# Single and paired mutations in a nanobody against an anti-anti-sigma factor from Pseudonocardia

## The target and its site

The target is an anti-anti-sigma factor from Pseudonocardia sp. MH-G8; the sequence shown may be one domain of it. Proteins of this family help control transcription by countering an anti-sigma factor, which frees a sigma factor to act.

Target sequence: MSSTHVGDAVVVSLTGVVDMLTAPRLLPAVDDCVTDGRCTLLAVDLRQVTFLASAGLVALMDVREFAEGRGLPFRVVTGDNRRVLRPFEITGIGRAVTVCGSMSEALSAPGRSGS

The binder is a nanobody of 124 residues. Both chains are numbered sequentially along the sequences shown, not by an antibody scheme.

Starting binder sequence: QVQLVESGGGLVQAGGSLKVSCAASGRTSDVFLVAWFRQAPGKEREFVSGIVYNGITFYADSVKGRFTISRDNTKNTVSLQMDSLKPEDTAVYYCAALVDENAQFGPEDEYKYWGQGTQVTVSS

In silico complex, binder last:
């Protein structure tokens, strides 16, 4: 798991298995990046995830609730990754969060205007 | 070691509402998530909705906006309020408990404990 800034956006990238060992790190990492007060968009990149466990889906929903509480646009980048899209389709999370097919789509401006 | 018992099923007209409930007993502290599944005749059992121990909820696309899952921890009960019911919602509704947070909660074979099911029939 890594994080980076792209302009005013924070991008948190997950790779490999997202399970009970890795999922609990996601919200603290997001919180740390947002605390500096300059973030206008949060993106979580799942394109390199190989397995998304229940703990991972819960962590994504925790981040969504955190972002909503701050009026922070939140987007999830899946690309064509079936290892993520299939759990999203079954559980309905793909309609609970904004899903993007590419990082350039996720970083597009419209979601950065206020409330 | 977890016992699940569904109740509240029945017959209702399209557009109507119904509430199904799942009473849990035994070692309920081990449960990561309680889910509702449903199985229509001739179809596979499908995920409907789930609630995590921390209150986070999930809904299948087909029921989002119409169904609401909730939990009463003092009674160890998980309920599914079903509004705007359609004939395609007709199914046996099952309560299930997931204990392994490293599993995925969509596939039915990941769930360790199951109730007996309750029939919901929506007439047109």
């Amino acid at each position: 798991m890594s994080s980076t800034h792209v302009g005013d956006a924070v991008v948190v990238s997950l790779t490999g298995v997202v399970d009970m060992l890795t999922a609990p790190r996601l919200l603290p990492a997001v919180d740390d990046c947002v605390t500096d007060g300059r973030c206008t968009l949060l993106a979580v990149d799942l394109r390199q995830v190989t397995f998304l466990a229940s703990a991972g889906l819960v962590a994504l929903m925790d981040v969504r609730e955190f972002a909503e509480g701050r009026g922070l646009p939140f987007r999830v980048v899946t690309g064509d990754n079936r290892r993520v899209l299939r759990p999203f389709e079954i559980t309905g999370i793909g309609r609970a969060v904004t899903v993007c097919g590419s990082m350039s789509e996720a970083l597009s401006a419209p979601g950065r205007s206020g409330s | 070691q977890v016992q699940l018992v569904e109740s509240g099923g029945g017959l209702v007209q399209a557009g109507g509402s119904l509430k199904v409930s799942c009473a849990a007993s035994g070692r309920t502290s081990d449960v990561f998530l309680v889910a509702w599944f449903r199985q229509a005749p001739g179809k596979e059992r499908e995920f409907v909705s789930g609630i995590v121990y921390n209150g986070i909820t999930f809904y299948a696309d087909s029921v989002k906006g119409r169904f609401t899952i909730s939990r009463d921890n003092t009674k160890n009960t998980v309920s599914l309020q079903m509004d705007s019911l359609k004939p395609e919602d007709t199914a046996v509704y099952y309560c299930a408990a997931l204990v392994d947070e490293n599993a995925q909660f969509g596939p039915e074979d990941e769930y360790k404990y199951w109730g007996q099911g309750t029939q919901v029939t929506v007439s047109s």

Everything below, structures and outcomes alike, is computed rather than measured: the verdicts are predictions drawn from a model's view of the interface.

The site is mostly helical. Its centre is a nonpolar strip made by target residues Ser54, Ala55, Leu57, Val58 and Met61. Acidic Asp62 and Glu65 lie at one end, a loop with Asp19 and Met20 lies near another part, and Thr91, Ile93 and Arg95 complete the surface. In the starting model, binder CDR1 places Phe32 on target Ser54 and Val58, and CDR2 lays Val52, Ile56 and Phe58 along the helix. CDR3 runs beside target residues 51 to 55, largely through backbone hydrogen bonds. From the binder framework, Asp61 forms a salt bridge with target Arg95, and the Lys64 side chain hydrogen-bonds to the backbone of that same arginine.

## Val52Ala with Glu101Gln

The first mutant changes two binder residues. Val52, in CDR2, packs against target Val58. Glu101, in CDR3, lies against target Met20 and Ala55 and pairs through its backbone with Ser54 and Ala55.

Val52Ala with Glu101Gln in the binder: likely a far better binder than the parent. Both mutations are carried forward. The two new residues keep the contacts of the old ones, while binder Asn54 gains a hydrogen bond to target Asp62, and Phe32 and Ile56 pack more widely. Glutamine sheds a charge that had no partner in the model, which may help, but the pair is not separated here and neither mutation can claim the gain.

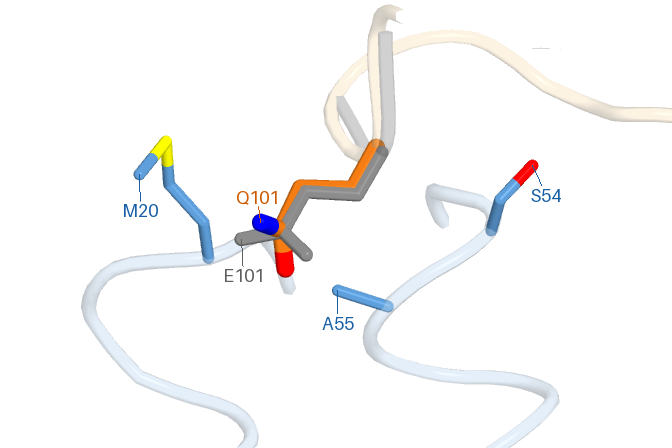
Glu101Gln in the binder, with the old side chain in gray, the new one in orange and target residues Met20, Ser54 and Ala55 in blue. In every panel, a dashed line is a polar contact in that particular model; the text follows the consensus of the predictions, so the two can differ.

## Ala52Gly

The parent now has Ala52 in CDR2, its small methyl group resting on target Val58. This mutation removes that methyl group.

In the Ala52Gly mutant, predicted recognition of the target is poorer, and the parent stands. Glycine keeps no lasting contact with the target. The likely reason is the loss of the small nonpolar side chain that met Val58.

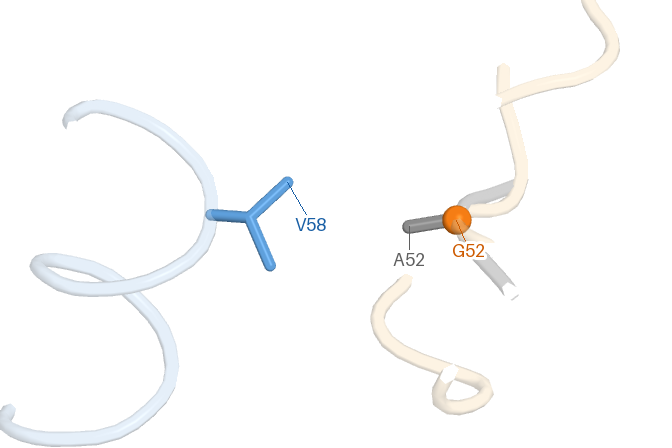
Ala52Gly in the binder, beside target Val58.

## Phe58Trp

Phe58, also in CDR2, packs on target Leu57, Val58 and Met61, in the middle of the nonpolar strip. Tryptophan is aromatic too, but larger.

Phe58Trp leaves the nanobody a much weaker binder, by prediction, and is not kept. Trp58 holds Val58 and Met61 but exchanges Leu57 for Ile93. Elsewhere, Ile56 loses Val58, Gln101 loses its packing on Ala55, and the Gln104 side chain loses a hydrogen bond to the backbone of Leu52. The extra bulk probably disturbs the fit around it.

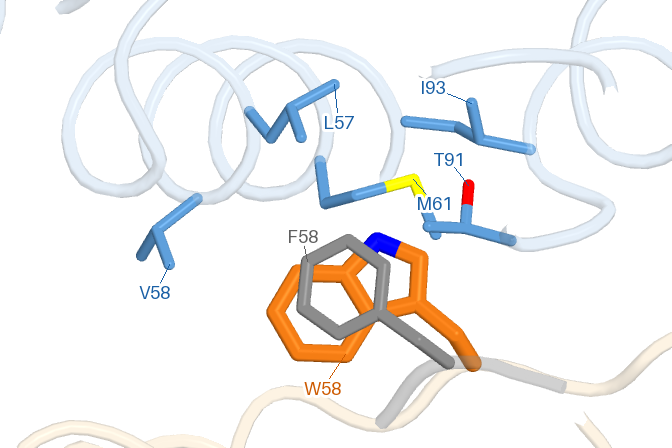
Phe58Trp in the binder, with target residues Leu57, Val58, Met61, Thr91 and Ile93.

## Thr57Val with Asn102Trp

Thr57, in CDR2, makes only a marginal contact with target Met61. Asn102, in CDR3, packs on target Met20, and its side chain hydrogen-bonds to that residue's backbone.

When Thr57Val and Asn102Trp are introduced together, the modelled complex with the target is far weaker; the parent is unchanged. Val57 has no stable contact, and Trp102 moves to target Val17 and Asp19. Gln101 also loses its backbone pairing with Ser54. Tryptophan cannot replace the amide of asparagine, a plausible cause, though this pair alone does not show which mutation does the harm.

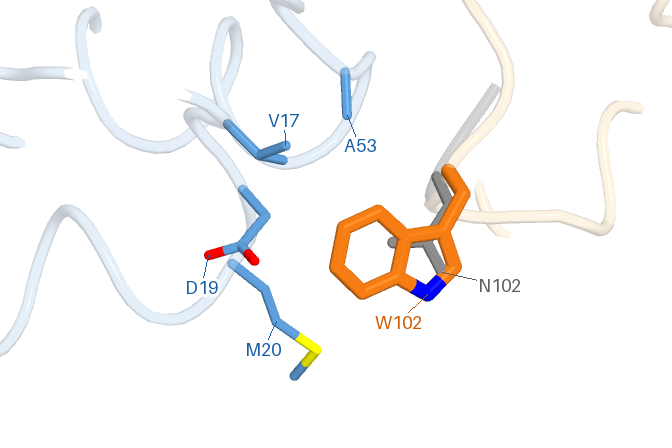
Asn102Trp in the binder, with target residues Val17, Asp19, Met20 and Ala53.

## Phe32His with Phe58Pro

Two aromatic residues change at once. Phe32, in CDR1, packs on target Ser54, Ala55 and Val58; Phe58 covers Leu57, Val58 and Met61.

With Phe32His and Phe58Pro, the binder may well bind the target far less avidly, according to the prediction, and neither mutation is retained. The model finds no placement it can trust, so no new contacts can be described. Both changes remove nonpolar aromatic surface, which may be the reason, but their effects cannot be told apart.

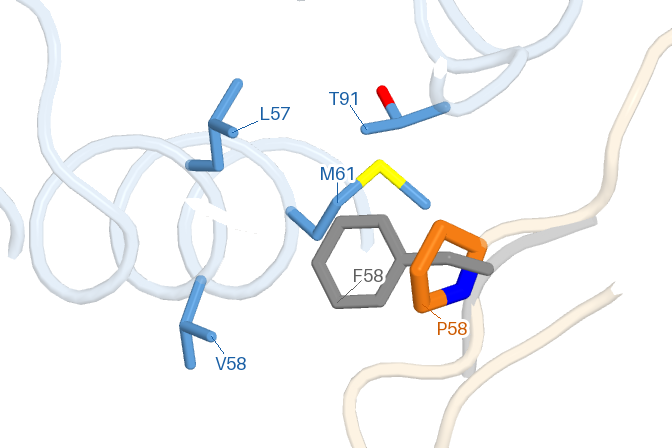
Phe58Pro in the binder, laid onto the parent's pose, with target residues Leu57, Val58, Met61 and Thr91.

## Asn102Gly with Phe105Tyr

Both mutations fall in CDR3. Asn102 makes its side-chain hydrogen bond to the backbone of target Met20 and packs on that residue. Phe105 packs on target Ser54, Leu57 and Thr91, while its backbone hydrogen-bonds to Ser54.

Should Asn102Gly and Phe105Tyr be made together, recognition of the target is predicted to deteriorate sharply, so the parent stays as it was. Without a dependable pose, the new contacts remain unknown. Glycine has no side chain with which to keep the bond to Met20, a likely part of the loss; the share due to tyrosine is unresolved.

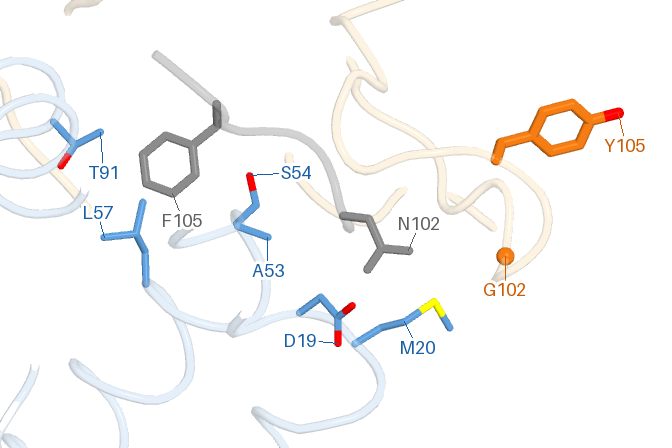
Asn102Gly and Phe105Tyr in the binder, laid onto the parent's pose, with target residues Asp19, Met20, Ala53, Ser54, Leu57 and Thr91.

## Ile56His

Ile56, in CDR2, packs on target Val58, Met61, Asp62 and Glu65. It is a nonpolar side chain with two acidic neighbours.

Ile56His in the binder: likely a better binder than the parent. The mutation is carried forward. His56 gives up Val58 but still packs on Met61, Asp62 and Glu65, and it gains hydrogen bonds to Asp62, including one to that residue's backbone. A polar ring that can hydrogen-bond probably suits this acidic end of the site better than an aliphatic chain.

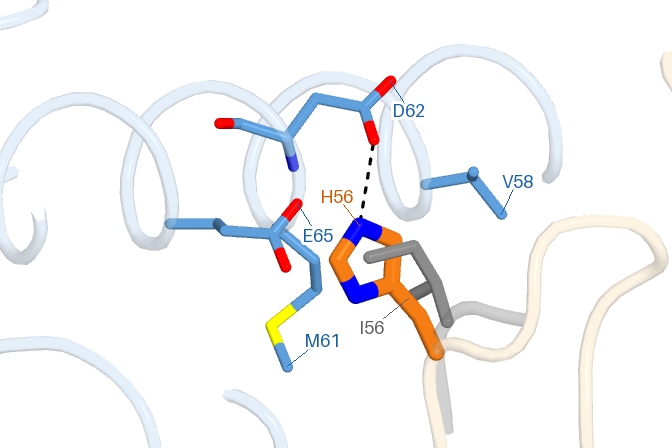
Ile56His in the binder, with target residues Val58, Met61, Asp62 and Glu65.

## His56Arg with Phe58Tyr

Here the newly acquired His56, with its hydrogen bonds to target Asp62, becomes arginine. At the same time Phe58, which packs on target Val58 and Met61 in this parent, becomes tyrosine.

In the His56Arg and Phe58Tyr double mutant, predicted recognition of the target is far poorer, and His56 and Phe58 remain. No reliable pose emerges. A positive charge near Asp62 and Glu65 looks favourable on paper, so the result has no evident explanation, and it cannot be assigned to either position.

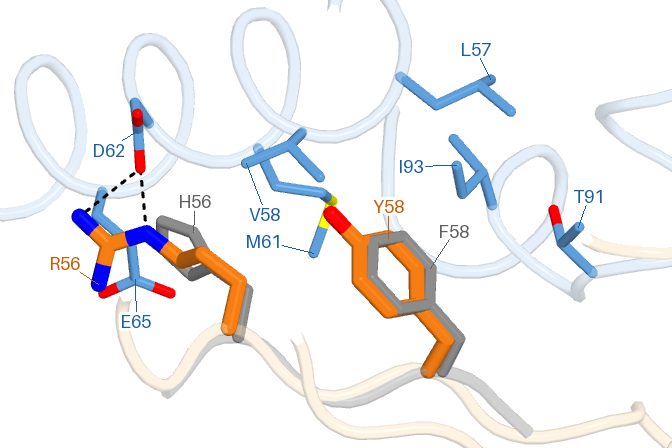
His56Arg and Phe58Tyr in the binder, with target residues Leu57, Val58, Met61, Asp62, Glu65, Thr91 and Ile93.

## Phe32Asn with Gly106Asp

Phe32 again packs on target Ser54, Ala55 and Val58. Gly106, late in CDR3, only grazes target Ile90 and Thr91.

Phe32Asn with Gly106Asp leaves the nanobody a much weaker binder, as computed, and both mutations are dropped. Asn32 keeps only a hydrogen bond to Ser54. Asp106 gains a salt bridge with target Arg86 and packs on Ile90. Meanwhile Lys64 loses its hydrogen bond to the backbone of Arg95, and Gln101 loses its packing on Ala55. The new salt bridge evidently does not compensate in the model; the lost aromatic packing of Phe32 is one likely cost, though the two mutations are not separated.

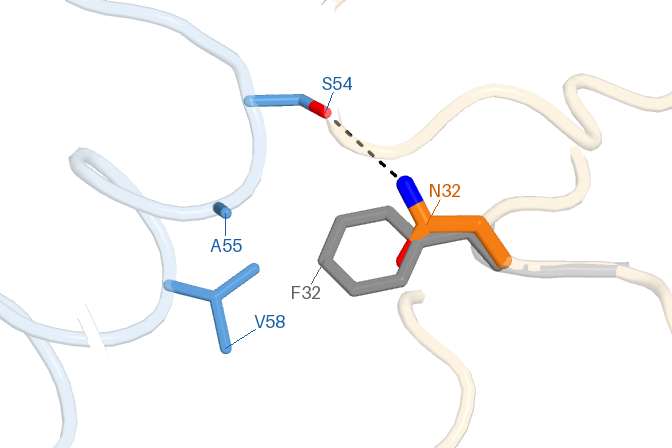
Phe32Asn in the binder, with target residues Ser54, Ala55 and Val58.

## Asn54Trp

Asn54, in CDR2, hydrogen-bonds to target Asp62. This mutation puts a large aromatic side chain in place of a small amide.

When Asn54Trp is introduced, the complex with the target is predicted to be far weaker, and Asn54 is kept. The mutant has no pose firm enough to interpret. Tryptophan is much larger and lacks the amide, so the position probably cannot take the exchange.

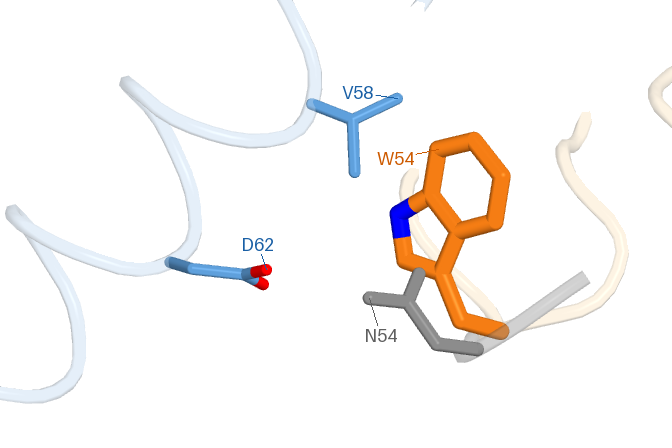
Asn54Trp in the binder, with target residues Val58 and Asp62.

## Tyr59Val

Tyr59, at the end of CDR2, has only a light contact with target Thr91 and Gly92. Valine is smaller and has no hydroxyl group.

With Tyr59Val, the binder may well bind the target just as before, by the model's estimate. The parent keeps Tyr59. Val59 meets the same two residues just as lightly, which suggests that the tyrosine side chain adds little here.

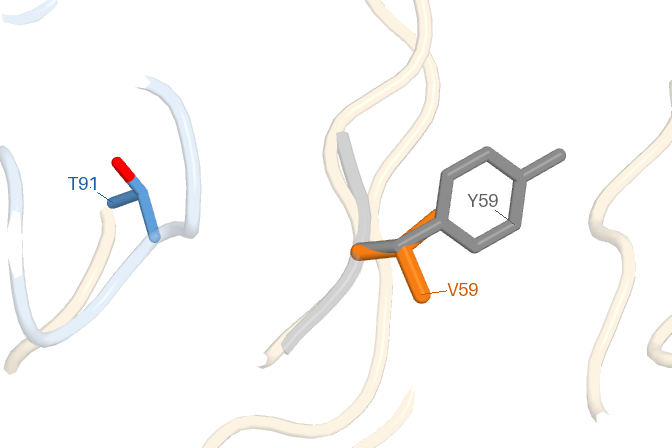
Tyr59Val in the binder, beside target Thr91.

## Phe32Tyr

This time Phe32 changes alone. It packs on target Ser54, Ala55 and Val58, and tyrosine keeps the aromatic ring while adding a hydroxyl group.

Should Phe32Tyr be made, recognition of the target is expected to continue essentially unaltered, and the parent retains Phe32. Tyr32 packs on the same three residues. The shared ring probably accounts for the equal result, with the hydroxyl group adding no recorded contact.

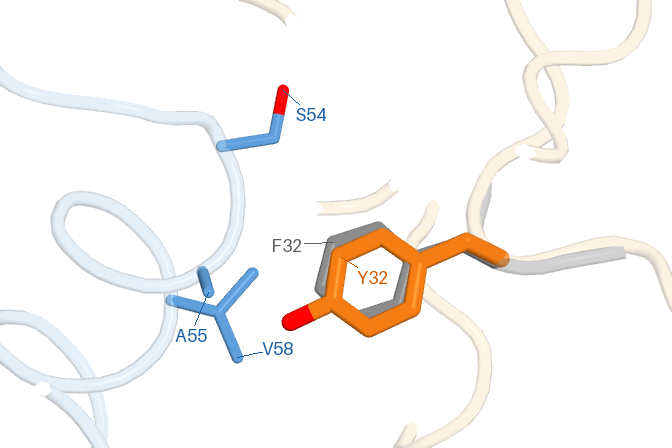
Phe32Tyr in the binder, with target residues Ser54, Ala55 and Val58.

## Gln101Met

Gln101 packs on target Met20 and Ala55 and pairs through its backbone with Ser54 and Ala55. Methionine is of similar length but lacks the polar amide.

Gln101Met in the binder: likely a far poorer binder than the parent. Glutamine stays. Met101 still packs on Met20 and Ala55, but its backbone pairing with Ser54 is gone. Losing the polar end of the side chain may matter too, though the contacts alone hardly account for so large a drop.

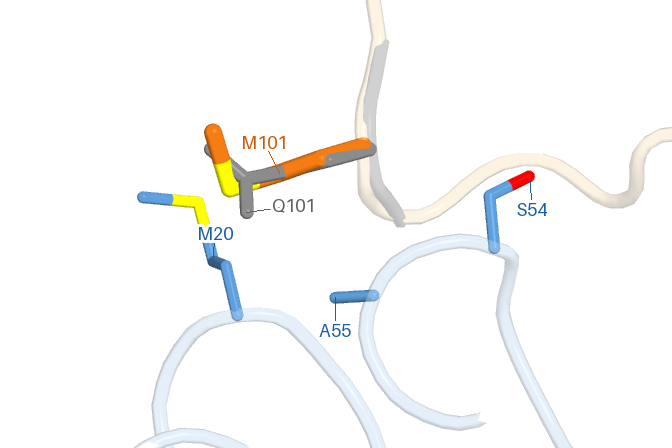
Gln101Met in the binder, with target residues Met20, Ser54 and Ala55.

## Gln101His

The same glutamine, with the same contacts, now becomes histidine, which is polar but carries a ring.

In the Gln101His mutant, recognition of the target is predicted to be poorer, and Gln101 is retained. His101 packs on Met20 but no longer on Ala55. Its backbone still hydrogen-bonds to Ser54 and Ala55, in an altered pattern, and the backbone bond from Phe105 to Ser54 disappears. The different shape of the ring probably disturbs this close stretch of CDR3.

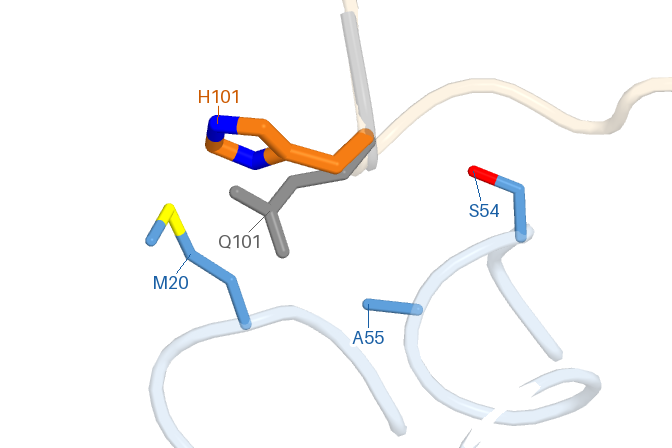
Gln101His in the binder, with target residues Met20, Ser54 and Ala55.

## Phe105Met

Phe105, in CDR3, packs on target Ser54, Leu57 and Thr91, and its backbone hydrogen-bonds to Ser54. Methionine is nonpolar as well, but has a flexible chain in place of a ring.

Phe105Met leaves the nanobody a stronger binder, by prediction, and the mutation joins the parent. Met105 keeps every contact of the old residue. Phe58 gains packing on Thr91, whereas Gln104 loses its side-chain hydrogen bond to the backbone of Leu52. A flexible nonpolar chain may settle more easily here, but the contacts give no clear reason for the gain.

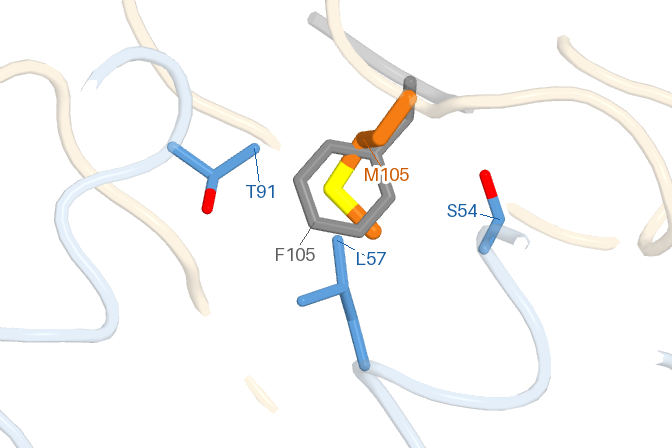
Phe105Met in the binder, with target residues Ser54, Leu57 and Thr91.

## Gln104Leu

Gln104, in CDR3, packs on target Phe51 in the current parent. Leucine offers a nonpolar side chain in its place.

When Gln104Leu is introduced, the modelled complex with the target is weaker, and Gln104 stays. Leu104 still packs on Phe51, but Phe58 loses Thr91 and Lys64 loses its packing on Arg95. The missing polar group may contribute, yet no direct contact of residue 104 explains the decline.

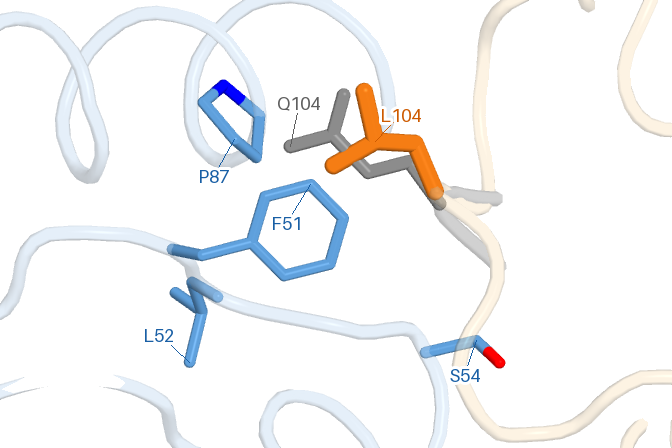
Gln104Leu in the binder, with target residues Phe51, Leu52, Ser54 and Pro87.

## Asn102Trp

Asn102Trp returns, now without a partner mutation. The asparagine side chain still hydrogen-bonds to the backbone of target Met20 and packs on that residue.

With Asn102Trp, the binder may well bind the target far less avidly, the model predicts, and the parent keeps asparagine. Trp102 packs on Asp19 and Met20 but makes no hydrogen bond. On its own, then, this mutation is harmful in the model, probably because a bulky ring replaces a compact amide.

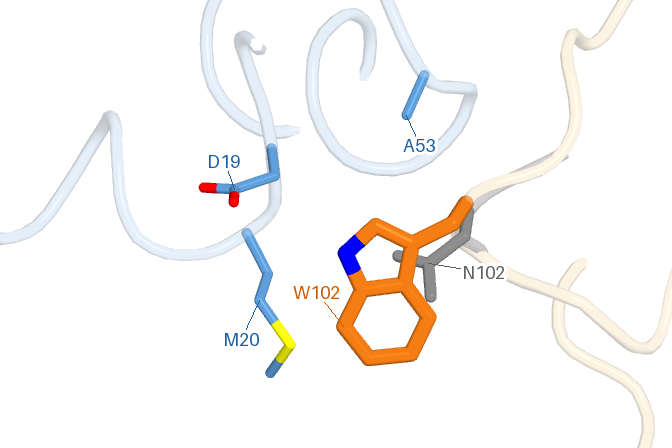
Asn102Trp in the binder, with target residues Asp19, Met20 and Ala53.

## Phe32Ser with Met105Tyr

Phe32 holds its place on target Ser54, Ala55 and Val58, and Met105 packs on Ser54, Leu57 and Thr91. The mutant changes both.

Should Phe32Ser and Met105Tyr be made, recognition of the target is predicted to deteriorate greatly, so neither enters the parent. The model offers no trustworthy pose. Serine is too small to replace the aromatic surface of Phe32, a likely contributor, but the effect of Tyr105 cannot be isolated.

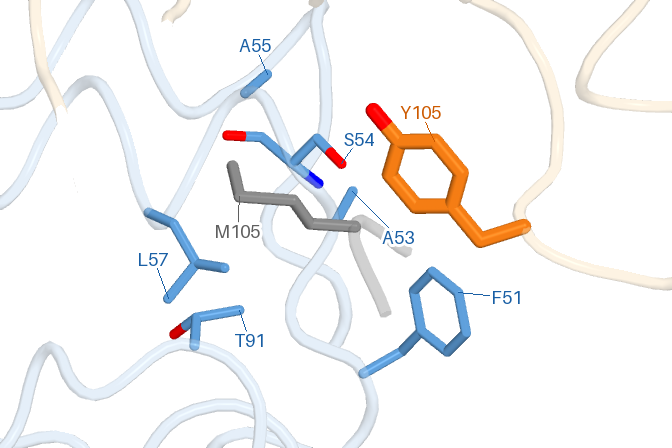
Met105Tyr in the binder, laid onto the parent's pose, with target residues Phe51, Ala53, Ser54, Ala55, Leu57 and Thr91.

## Phe32Leu

Phe32 changes alone once more, from its packing on target Ser54, Ala55 and Val58. Leucine is nonpolar but not aromatic.

Phe32Leu in the binder: likely a far poorer binder than the parent, which keeps phenylalanine. Leu32 has no lasting contact with the target. Gln104 regains its bond to the backbone of Leu52, but Gln101 loses its packing on Met20 and its backbone pairing with Ser54, and Lys64 loses Arg95. Since tyrosine is tolerated here, the missing aromatic ring is the probable cause.

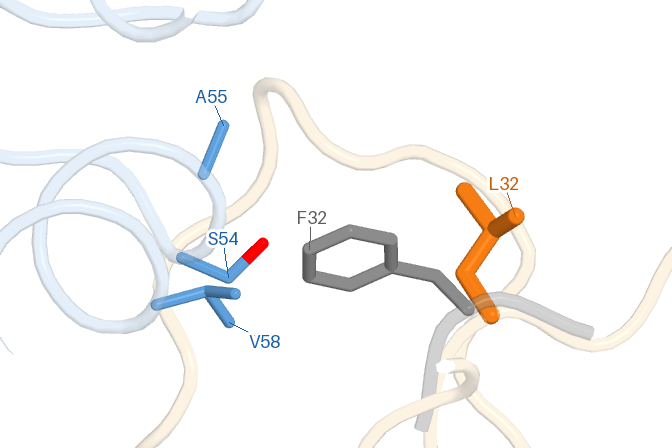
Phe32Leu in the binder, with target residues Ser54, Ala55 and Val58.

## The best design

The best design carries Val52Ala, Ile56His, Glu101Gln and Phe105Met. It is predicted to be a far better binder than the starting nanobody, and its interface is modelled with confidence.

Final binder sequence: QVQLVESGGGLVQAGGSLKVSCAASGRTSDVFLVAWFRQAPGKEREFVSGIAYNGHTFYADSVKGRFTISRDNTKNTVSLQMDSLKPEDTAVYYCAALVDQNAQMGPEDEYKYWGQGTQVTVSS

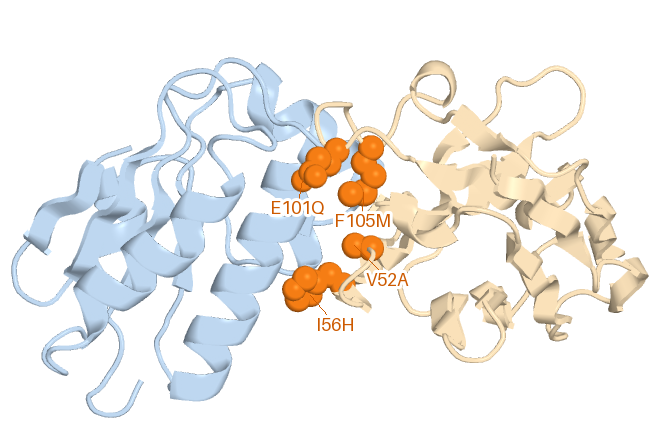
The whole final complex, with the target in pale blue, the binder in pale orange and the side chains that differ from the start as orange spheres.

## What this target wants from a binder

Against the nonpolar strip of the target, the predictions favor an aromatic residue at binder position 32, where phenylalanine and tyrosine do equally well and leucine fails. Histidine, asparagine and serine appear there only in losing pairs. Phenylalanine is favored at 58 over the larger tryptophan; proline and tyrosine remain unresolved, because each was paired. At 105 a flexible nonpolar methionine is favored over phenylalanine, while tyrosine was seen only in pairs. At 52 alanine is preferred to glycine, but its advantage over valine is not isolated.

Near target Asp62 and Glu65, side chains that hydrogen-bond are favored: asparagine at 54 and histidine at 56. Arginine at 56 is unresolved. Along CDR3, the predictions favor asparagine at 102, glutamine at 101 over methionine or histidine, and glutamine at 104 over leucine. Whether glutamine at 101 beats the original glutamate by itself is unknown. Position 59 appears tolerant, at least of valine. Asp61 and Lys64, which engage target Arg95, were never changed, so their importance is only suggested by their contacts.

What the predictions advise against is tryptophan at 54, 58 or 102, loss of the aromatic ring at 32, and nonpolar replacements for the glutamines at 101 and 104. They also suggest that retained or added contacts are not enough: methionine at 101 keeps its packing and still does far worse, and a new salt bridge from position 106 does not rescue its double mutant.